The target is the ribosomal subunit interface protein from Prevotellaceae.

Target sequence: MEFKLKTNKFTATDKLVAYVEKKVAKLEKHDAVQRVELTLEVVKPETSKNKEARLNVVVAGRTIHAEKIADTFEEAVDLCVDVARRELAENKENHS

Starting nanobody, numbered sequentially along the chain: EVQLVESGGGLVQAGGSLRLSCVASGIGEYTFSRAWYRQPPGNERDWVATIGFGKTEYADSVKGRFTVSRDNAKNTLYLQMNSLEPEDTATYYCWDKFNKIWGQGTLVTVSS

Structure prediction before any mutation:
Amino acid sequence: MEFKLKTNKFTATDKLVAYVEKKVAKLEKHDAVQRVELTLEVVKPETSKNKEARLNVVVAGRTIHAEKIADTFEEAVDLCVDVARRELAENKENHS
Amino acid sequence: EVQLVESGGGLVQAGGSLRLSCVASGIGEYTFSRAWYRQPPGNERDWVATIGFGKTEYADSVKGRFTVSRDNAKNTLYLQMNSLEPEDTATYYCWDKFNKIWGQGTLVTVSS
Repeated sequence: MEFKLKTNKFTATDKLVAYVEKKVAKLEKHDAVQRVELTLEVVKPETSKNKEARLNVVVAGRTIHAEKIADTFEEAVDLCVDVARRELAENKENHS
Repeated sequence: EVQLVESGGGLVQAGGSLRLSCVASGIGEYTFSRAWYRQPPGNERDWVATIGFGKTEYADSVKGRFTVSRDNAKNTLYLQMNSLEPEDTATYYCWDKFNKIWGQGTLVTVSS
């Protein structure tokens, strides 16, 4: 499994990068996963709940996409990873 | 959009140490799976070490002597080479697994 993190309009701290790496690594146990791309962005900077995560998980023949906004990037990433894990379980059942 | 540039190669006596650097250029992009390879004179390019997802793996011939590390702030991969032997003489290449790109290489010569 290959992983890329992209940050838009901000610089990620080492703590955030480590958190992201740890959470995305949970997808590695799904053998169907070929590539993971995560984009983090501050959206509407004058508002609360403005940390967006966009996750793409590439498997054979399709891409799983999740997009979440939260108060922190860590929460947005957690929500995205949870969506991807659920869909990987369903995809395994349908595309063996 | 990502370019890799290796540096830190040179001439060193057996038993010495060198640290190689691989700087990745790219706007707001972090890749997590990179590797070091080396090509001894007149030979094929051989795998040396890989870093990804908090894991490091090493070829048996370099275990205990070489260490990979990463500096996210500089988008730089390092290869710390200790206890160098003449057999370590090679051009060392950085590989980015996500982008499938090589650096230009940096020459390491270990003298007796």

All structures and binding outcomes here come from computation, not from experiment.

The first variant is F53H, in the binder's CDR2. F53 lies against the target's M1, F3, E21 and A25, with a backbone hydrogen bond to E21. Predicted affinity is essentially unchanged, so the starting design remains the incumbent. H53 keeps M1 and F3 and hydrogen-bonds to the M1 backbone, which may offset its lost contacts with the helix residues E21 and A25.

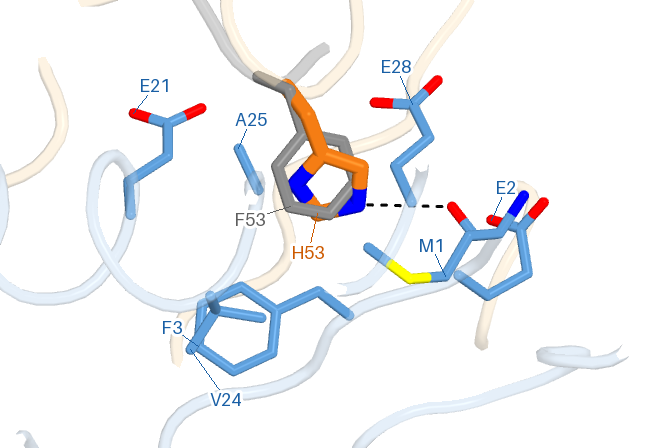
F53H, with the old side chain gray, the new one orange, and target residues including M1, F3, E21 and A25 blue. Dashes in these pictures mark polar contacts in a single prediction; the description keeps to bonds found in a majority of the models.

Y30I/G54T alters CDR1 and CDR2. Y30 pairs backbones with the target's L5 and rests on L5 and T7, while G54 only grazes the target's E21. Predicted affinity increases, and this variant becomes the incumbent. I30 keeps only the backbone bond, T54 touches and hydrogen-bonds to the target's E28, and the binder's F53 reaches V24. The binder's F32 loses V17, and its R70 loses a salt bridge to E21. The new hold on the helix plausibly helps, but neither substitution is tested alone.

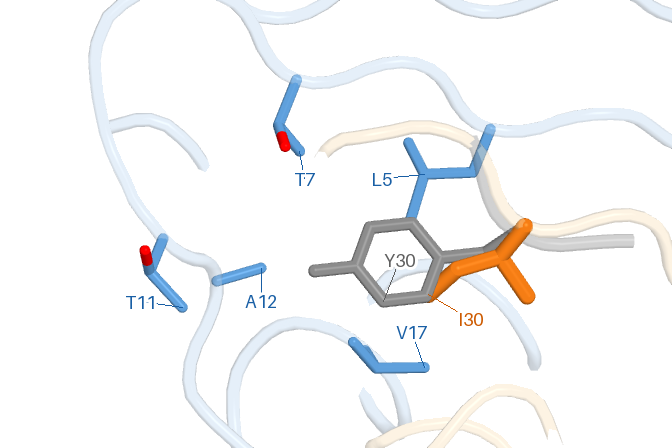
Y30I beside target L5, T7 and V17.

E29I replaces a CDR1 glutamate that forms a salt bridge with the target's K4. Predicted affinity falls sharply. No reliable pose emerges, but isoleucine cannot pair with lysine, which probably contributes.

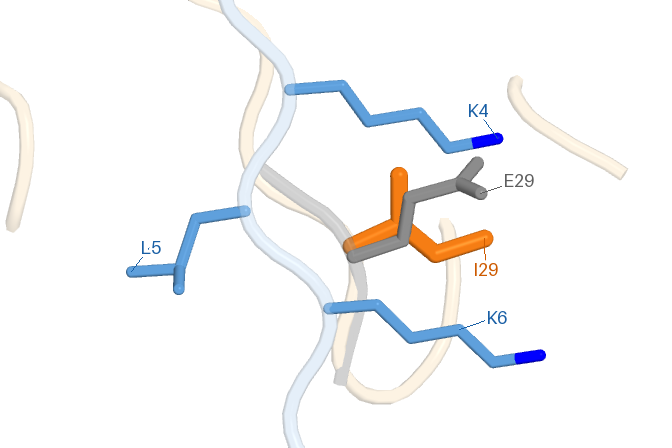
E29I with target K4, L5 and K6.

In S33P/K97S, the CDR1 serine brushes the target's M1 and E2, and the CDR3 lysine forms a salt bridge with E2. The decrease in predicted affinity is large. The binder cannot be placed with confidence. Proline removes a backbone NH beside the strand-pairing F32, and serine removes a charge, so either could be responsible.

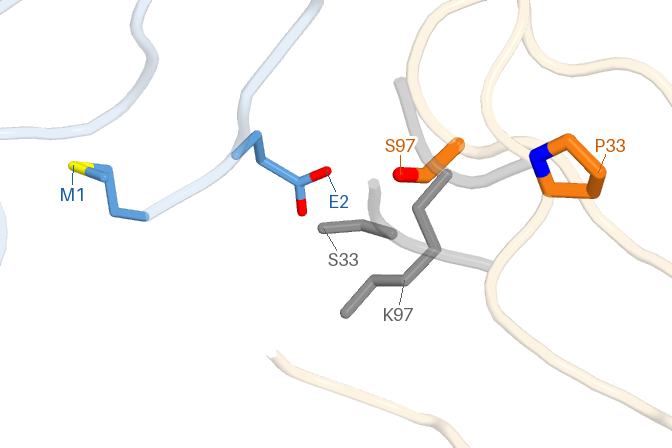
S33P/K97S laid onto the earlier pose, near target M1 and E2.

I30L changes a CDR1 residue whose only contact is a backbone bond with the target's L5. Predicted affinity holds level, and I30 stays. Leucine keeps the bond and adds contact with the target's L5 and V17, suggesting that a little more packing here matters little.

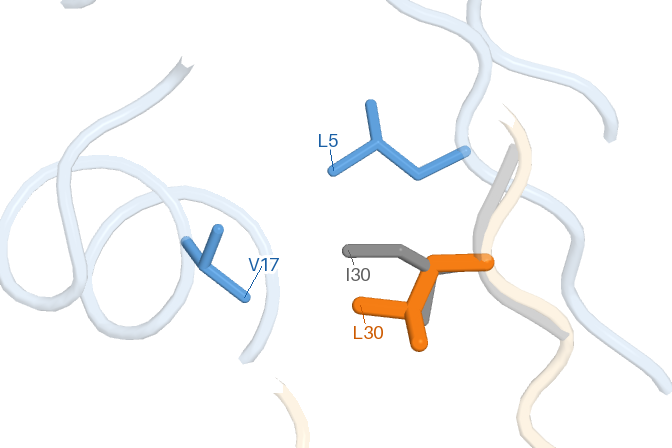
I30L next to target L5 and V17.

F98K is in CDR3, where the phenylalanine covers the target's E2, F3, K4, R35 and E37. Predicted affinity drops steeply. The pose is uncertain, but lysine likely cannot supply the ring's broad surface, and it would bring positive charge near K4 and R35.

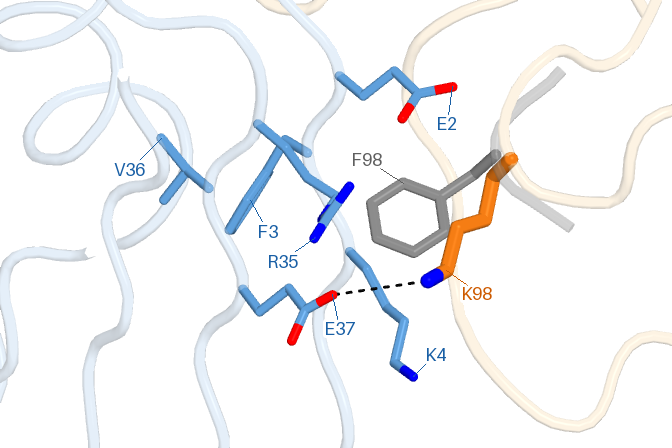
F98K among target E2, F3, K4, R35 and E37.

E29N returns to the binder's salt bridge with the target's K4. Predicted affinity decreases. Asparagine still touches K4 but has no charge to pair with it. Together with E29I, this suggests a preference for an acid here.

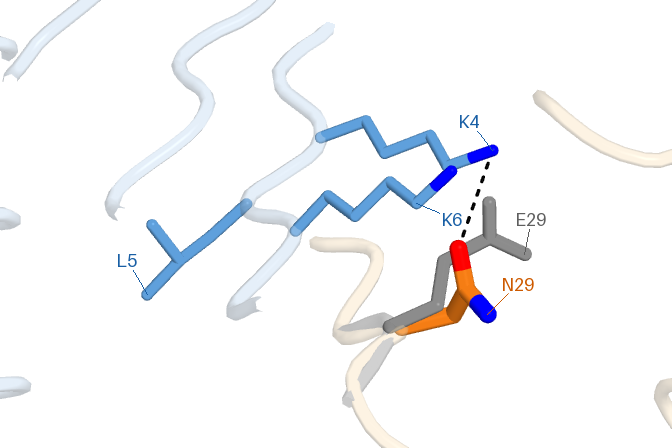
E29N alongside target K4, L5 and K6.

E29D/K97D changes the binder residues that form salt bridges with the target's K4 and E2, respectively. Predicted affinity falls, and there is no dependable pose. The shorter D29 may not reach K4, and D97 may repel E2, but their effects cannot be separated.

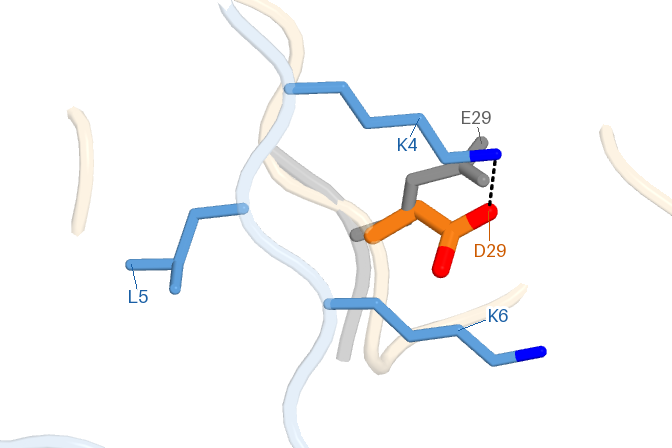
E29D near target K4, L5 and K6.

F32I/F98L exchanges two binder rings for aliphatic side chains. F32, in CDR1, pairs backbones with the target's F3 and contacts F3 and E21, while F98 spans E2, F3, K4, R35 and E37. A large decrease in predicted affinity follows. No clear binding position is found. Lost aromatic surface is a plausible cause, though this variant cannot show at which site.

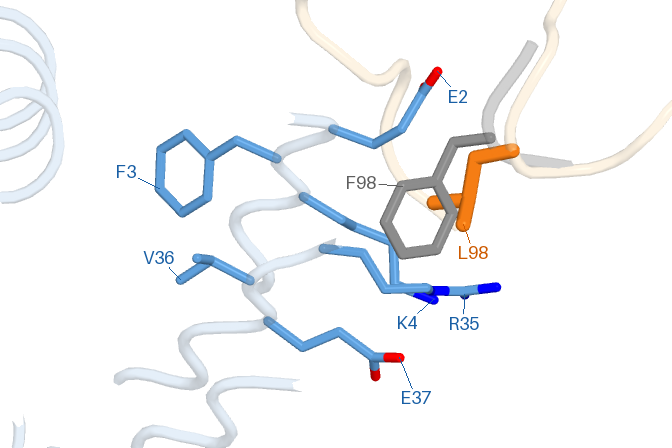
F98L laid onto the earlier pose, with target E2, F3, K4, R35 and E37.

G28W adds bulk to a CDR1 glycine whose backbone bonds to that of the target's T7. Predicted affinity stays about the same, and glycine is retained. Tryptophan preserves the bond and lies against the target's T7, K9 and F10. There is evidently room for it, but the extra contact brings no clear gain.

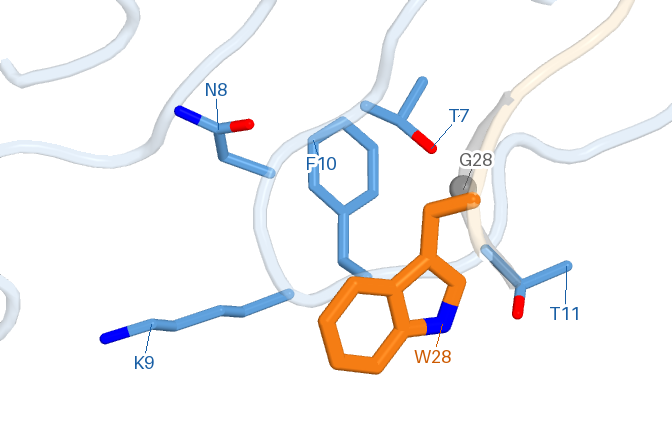
G28W by target T7, K9 and F10.

F53W enlarges the CDR2 ring that sits on the target's M1, F3, E21, V24 and A25. Predicted affinity decreases. Without a trustworthy pose the cause is uncertain, but tryptophan may be too big for this space between strand and helix.

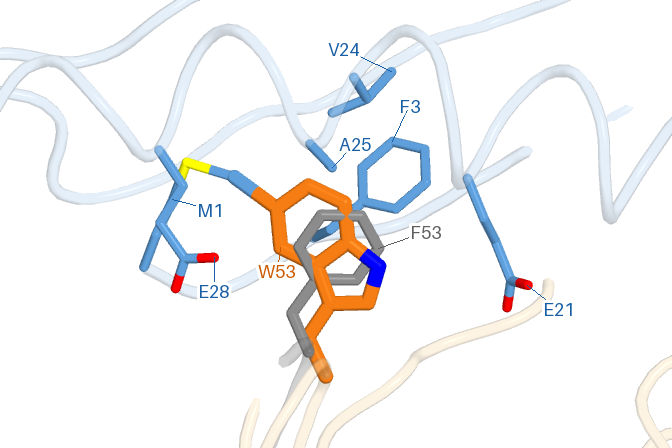
F53W amid target M1, F3, E21, V24 and A25.

I30T/F98Y adds a hydroxyl at two binder positions. I30 pairs backbones with the target's L5, and F98 covers E2, F3, K4, R35 and E37. Predicted affinity falls. The placement is unreliable, and although either polar group might be costly to bury, neither can be singled out.

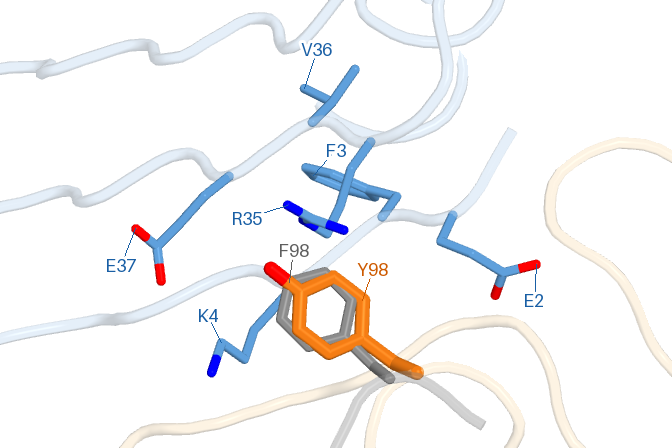
F98Y with target E2, F3, K4, R35 and E37.

F53L puts a branched side chain in place of the ring touching the target's M1, F3, E21, V24 and A25. Predicted affinity rises, making this the new incumbent. Leucine gives up M1 but keeps the other four, and the binder's framework residue N72 touches the target's V17. Since histidine is neutral and tryptophan unfavorable, a compact nonpolar group seems to fit best.

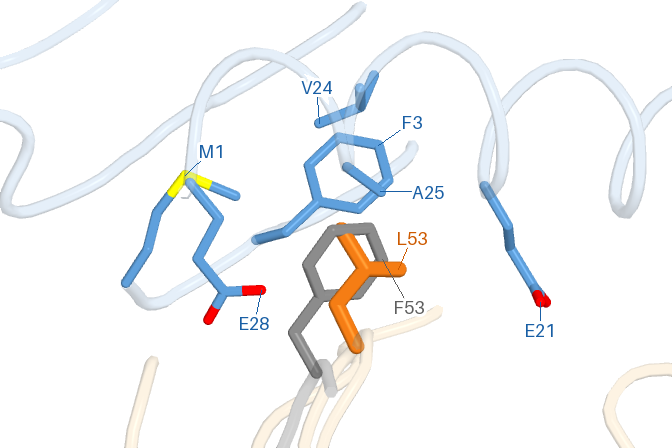
F53L against target F3, E21, V24 and A25.

K100R changes a CDR3 lysine that has no consistent contact with the target. Predicted affinity increases, and the substitution is carried forward. Arginine forms a salt bridge with the target's E2, probably helped by its longer reach and broad guanidinium group. That appears to outweigh the nearby positive charge of the target's R35.

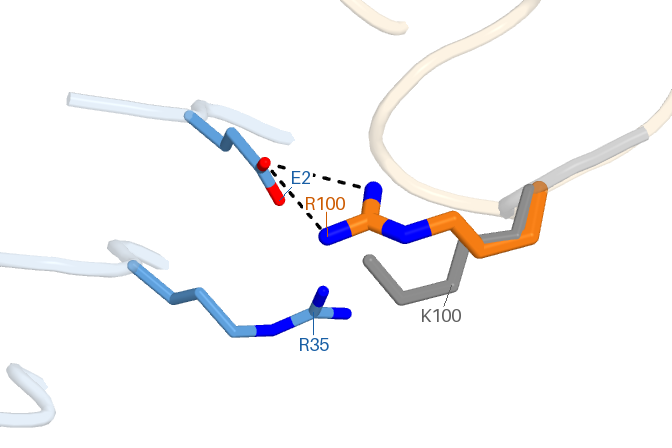
K100R with target E2 and R35.

F98L is next made alone. In the incumbent, F98 contacts the target's E2, F3, K4 and R35 and makes a backbone hydrogen bond with R35. Predicted affinity decreases greatly. Leucine keeps K4 and R35 but loses E2, F3 and the hydrogen bond. Smaller contacts shift elsewhere, including a restored salt bridge from the binder's E29 to K4, without compensating. As with F98K, the ring's breadth seems to be what is missing.

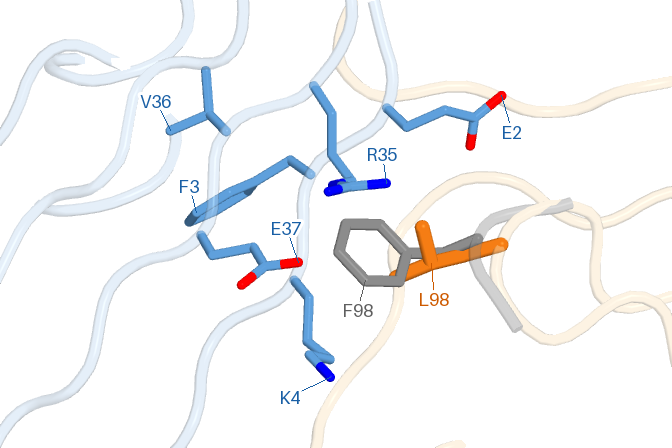
F98L beside target E2, F3, K4 and R35.

G28S gives a small polar side chain to the glycine that pairs backbones with the target's T7. Predicted affinity falls. The bond persists and the binder's E29 gains contact with K4, so the contacts do not explain the result. Bulk alone is an unlikely cause, as tryptophan is tolerated in an earlier incumbent.

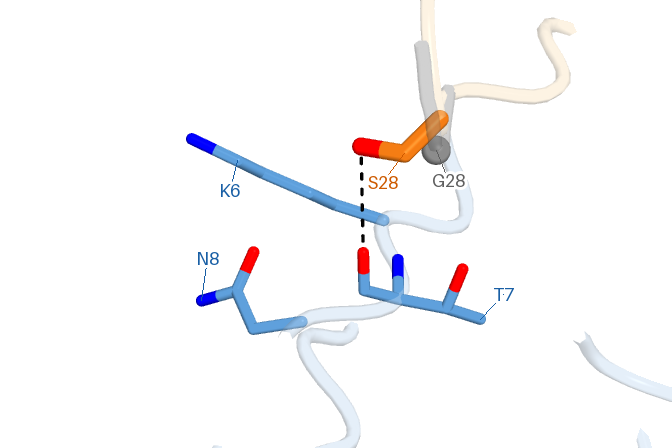
G28S near target K6, T7 and N8.

F32Y/L53E makes two neighboring binder contacts more polar. F32 pairs backbones with the target's F3 and touches F3, L5 and E21, while L53 rests on F3, E21, V24 and A25. Predicted affinity falls heavily. No convincing pose results. E53 would place an acid near the target's E21 and E28, and Y32 might bury a hydroxyl, so either or both could be at fault.

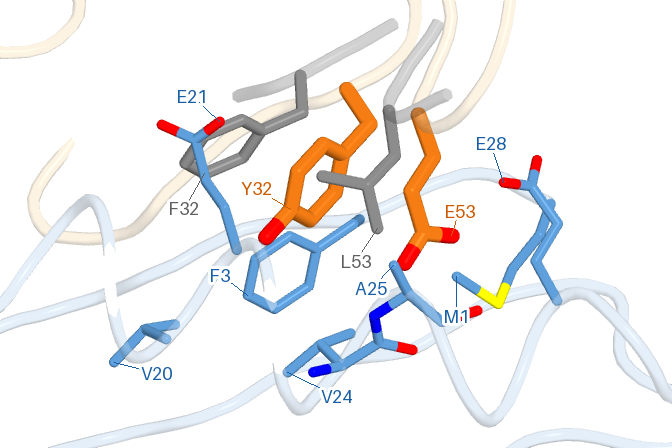
F32Y/L53E laid onto the earlier pose, with target F3, E21, V24, A25 and E28.

The best design carries Y30I/F53L/G54T/K100R. Its predicted affinity is far higher than that of the starting nanobody, and its interface is modelled with moderate confidence.

Final sequence: EVQLVESGGGLVQAGGSLRLSCVASGIGEITFSRAWYRQPPGNERDWVATIGLTKTEYADSVKGRFTVSRDNAKNTLYLQMNSLEPEDTATYYCWDKFNRIWGQGTLVTVSS

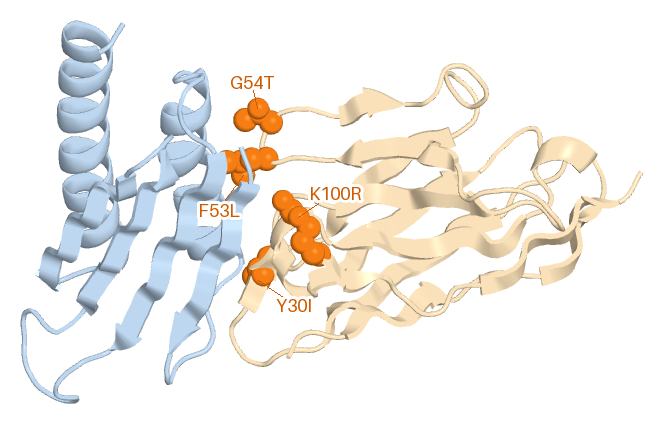
The final complex, with the target pale blue, the binder pale orange, and side chains that differ from the start as orange spheres.

The predictions favor a binder that pairs with the target's first strand, using the backbones of binder positions 28, 30 and 32 against T7, L5 and F3. Glycine or tryptophan serves at 28, and isoleucine or leucine at 30. Phenylalanine is favored at 98, covering the target's E2, F3, K4 and R35. It is also worth keeping at 32, though that position is only changed alongside others. Against the helix, the predictions favor a compact nonpolar leucine at 53, and the best design has a threonine at 54 that hydrogen-bonds to the target's E28. Arginine at 100 suits the target's E2. Glutamate is preferred at 29, near the target's K4 and K6, although its salt bridge is absent from the final model.

The substitutions to avoid, on these predictions, are lysine or leucine at 98, isoleucine or asparagine at 29, tryptophan at 53 and serine at 28. Proline at 33, an acid at 53 and removal of the positive charge at 97 are suspect, but each appears only in a double substitution.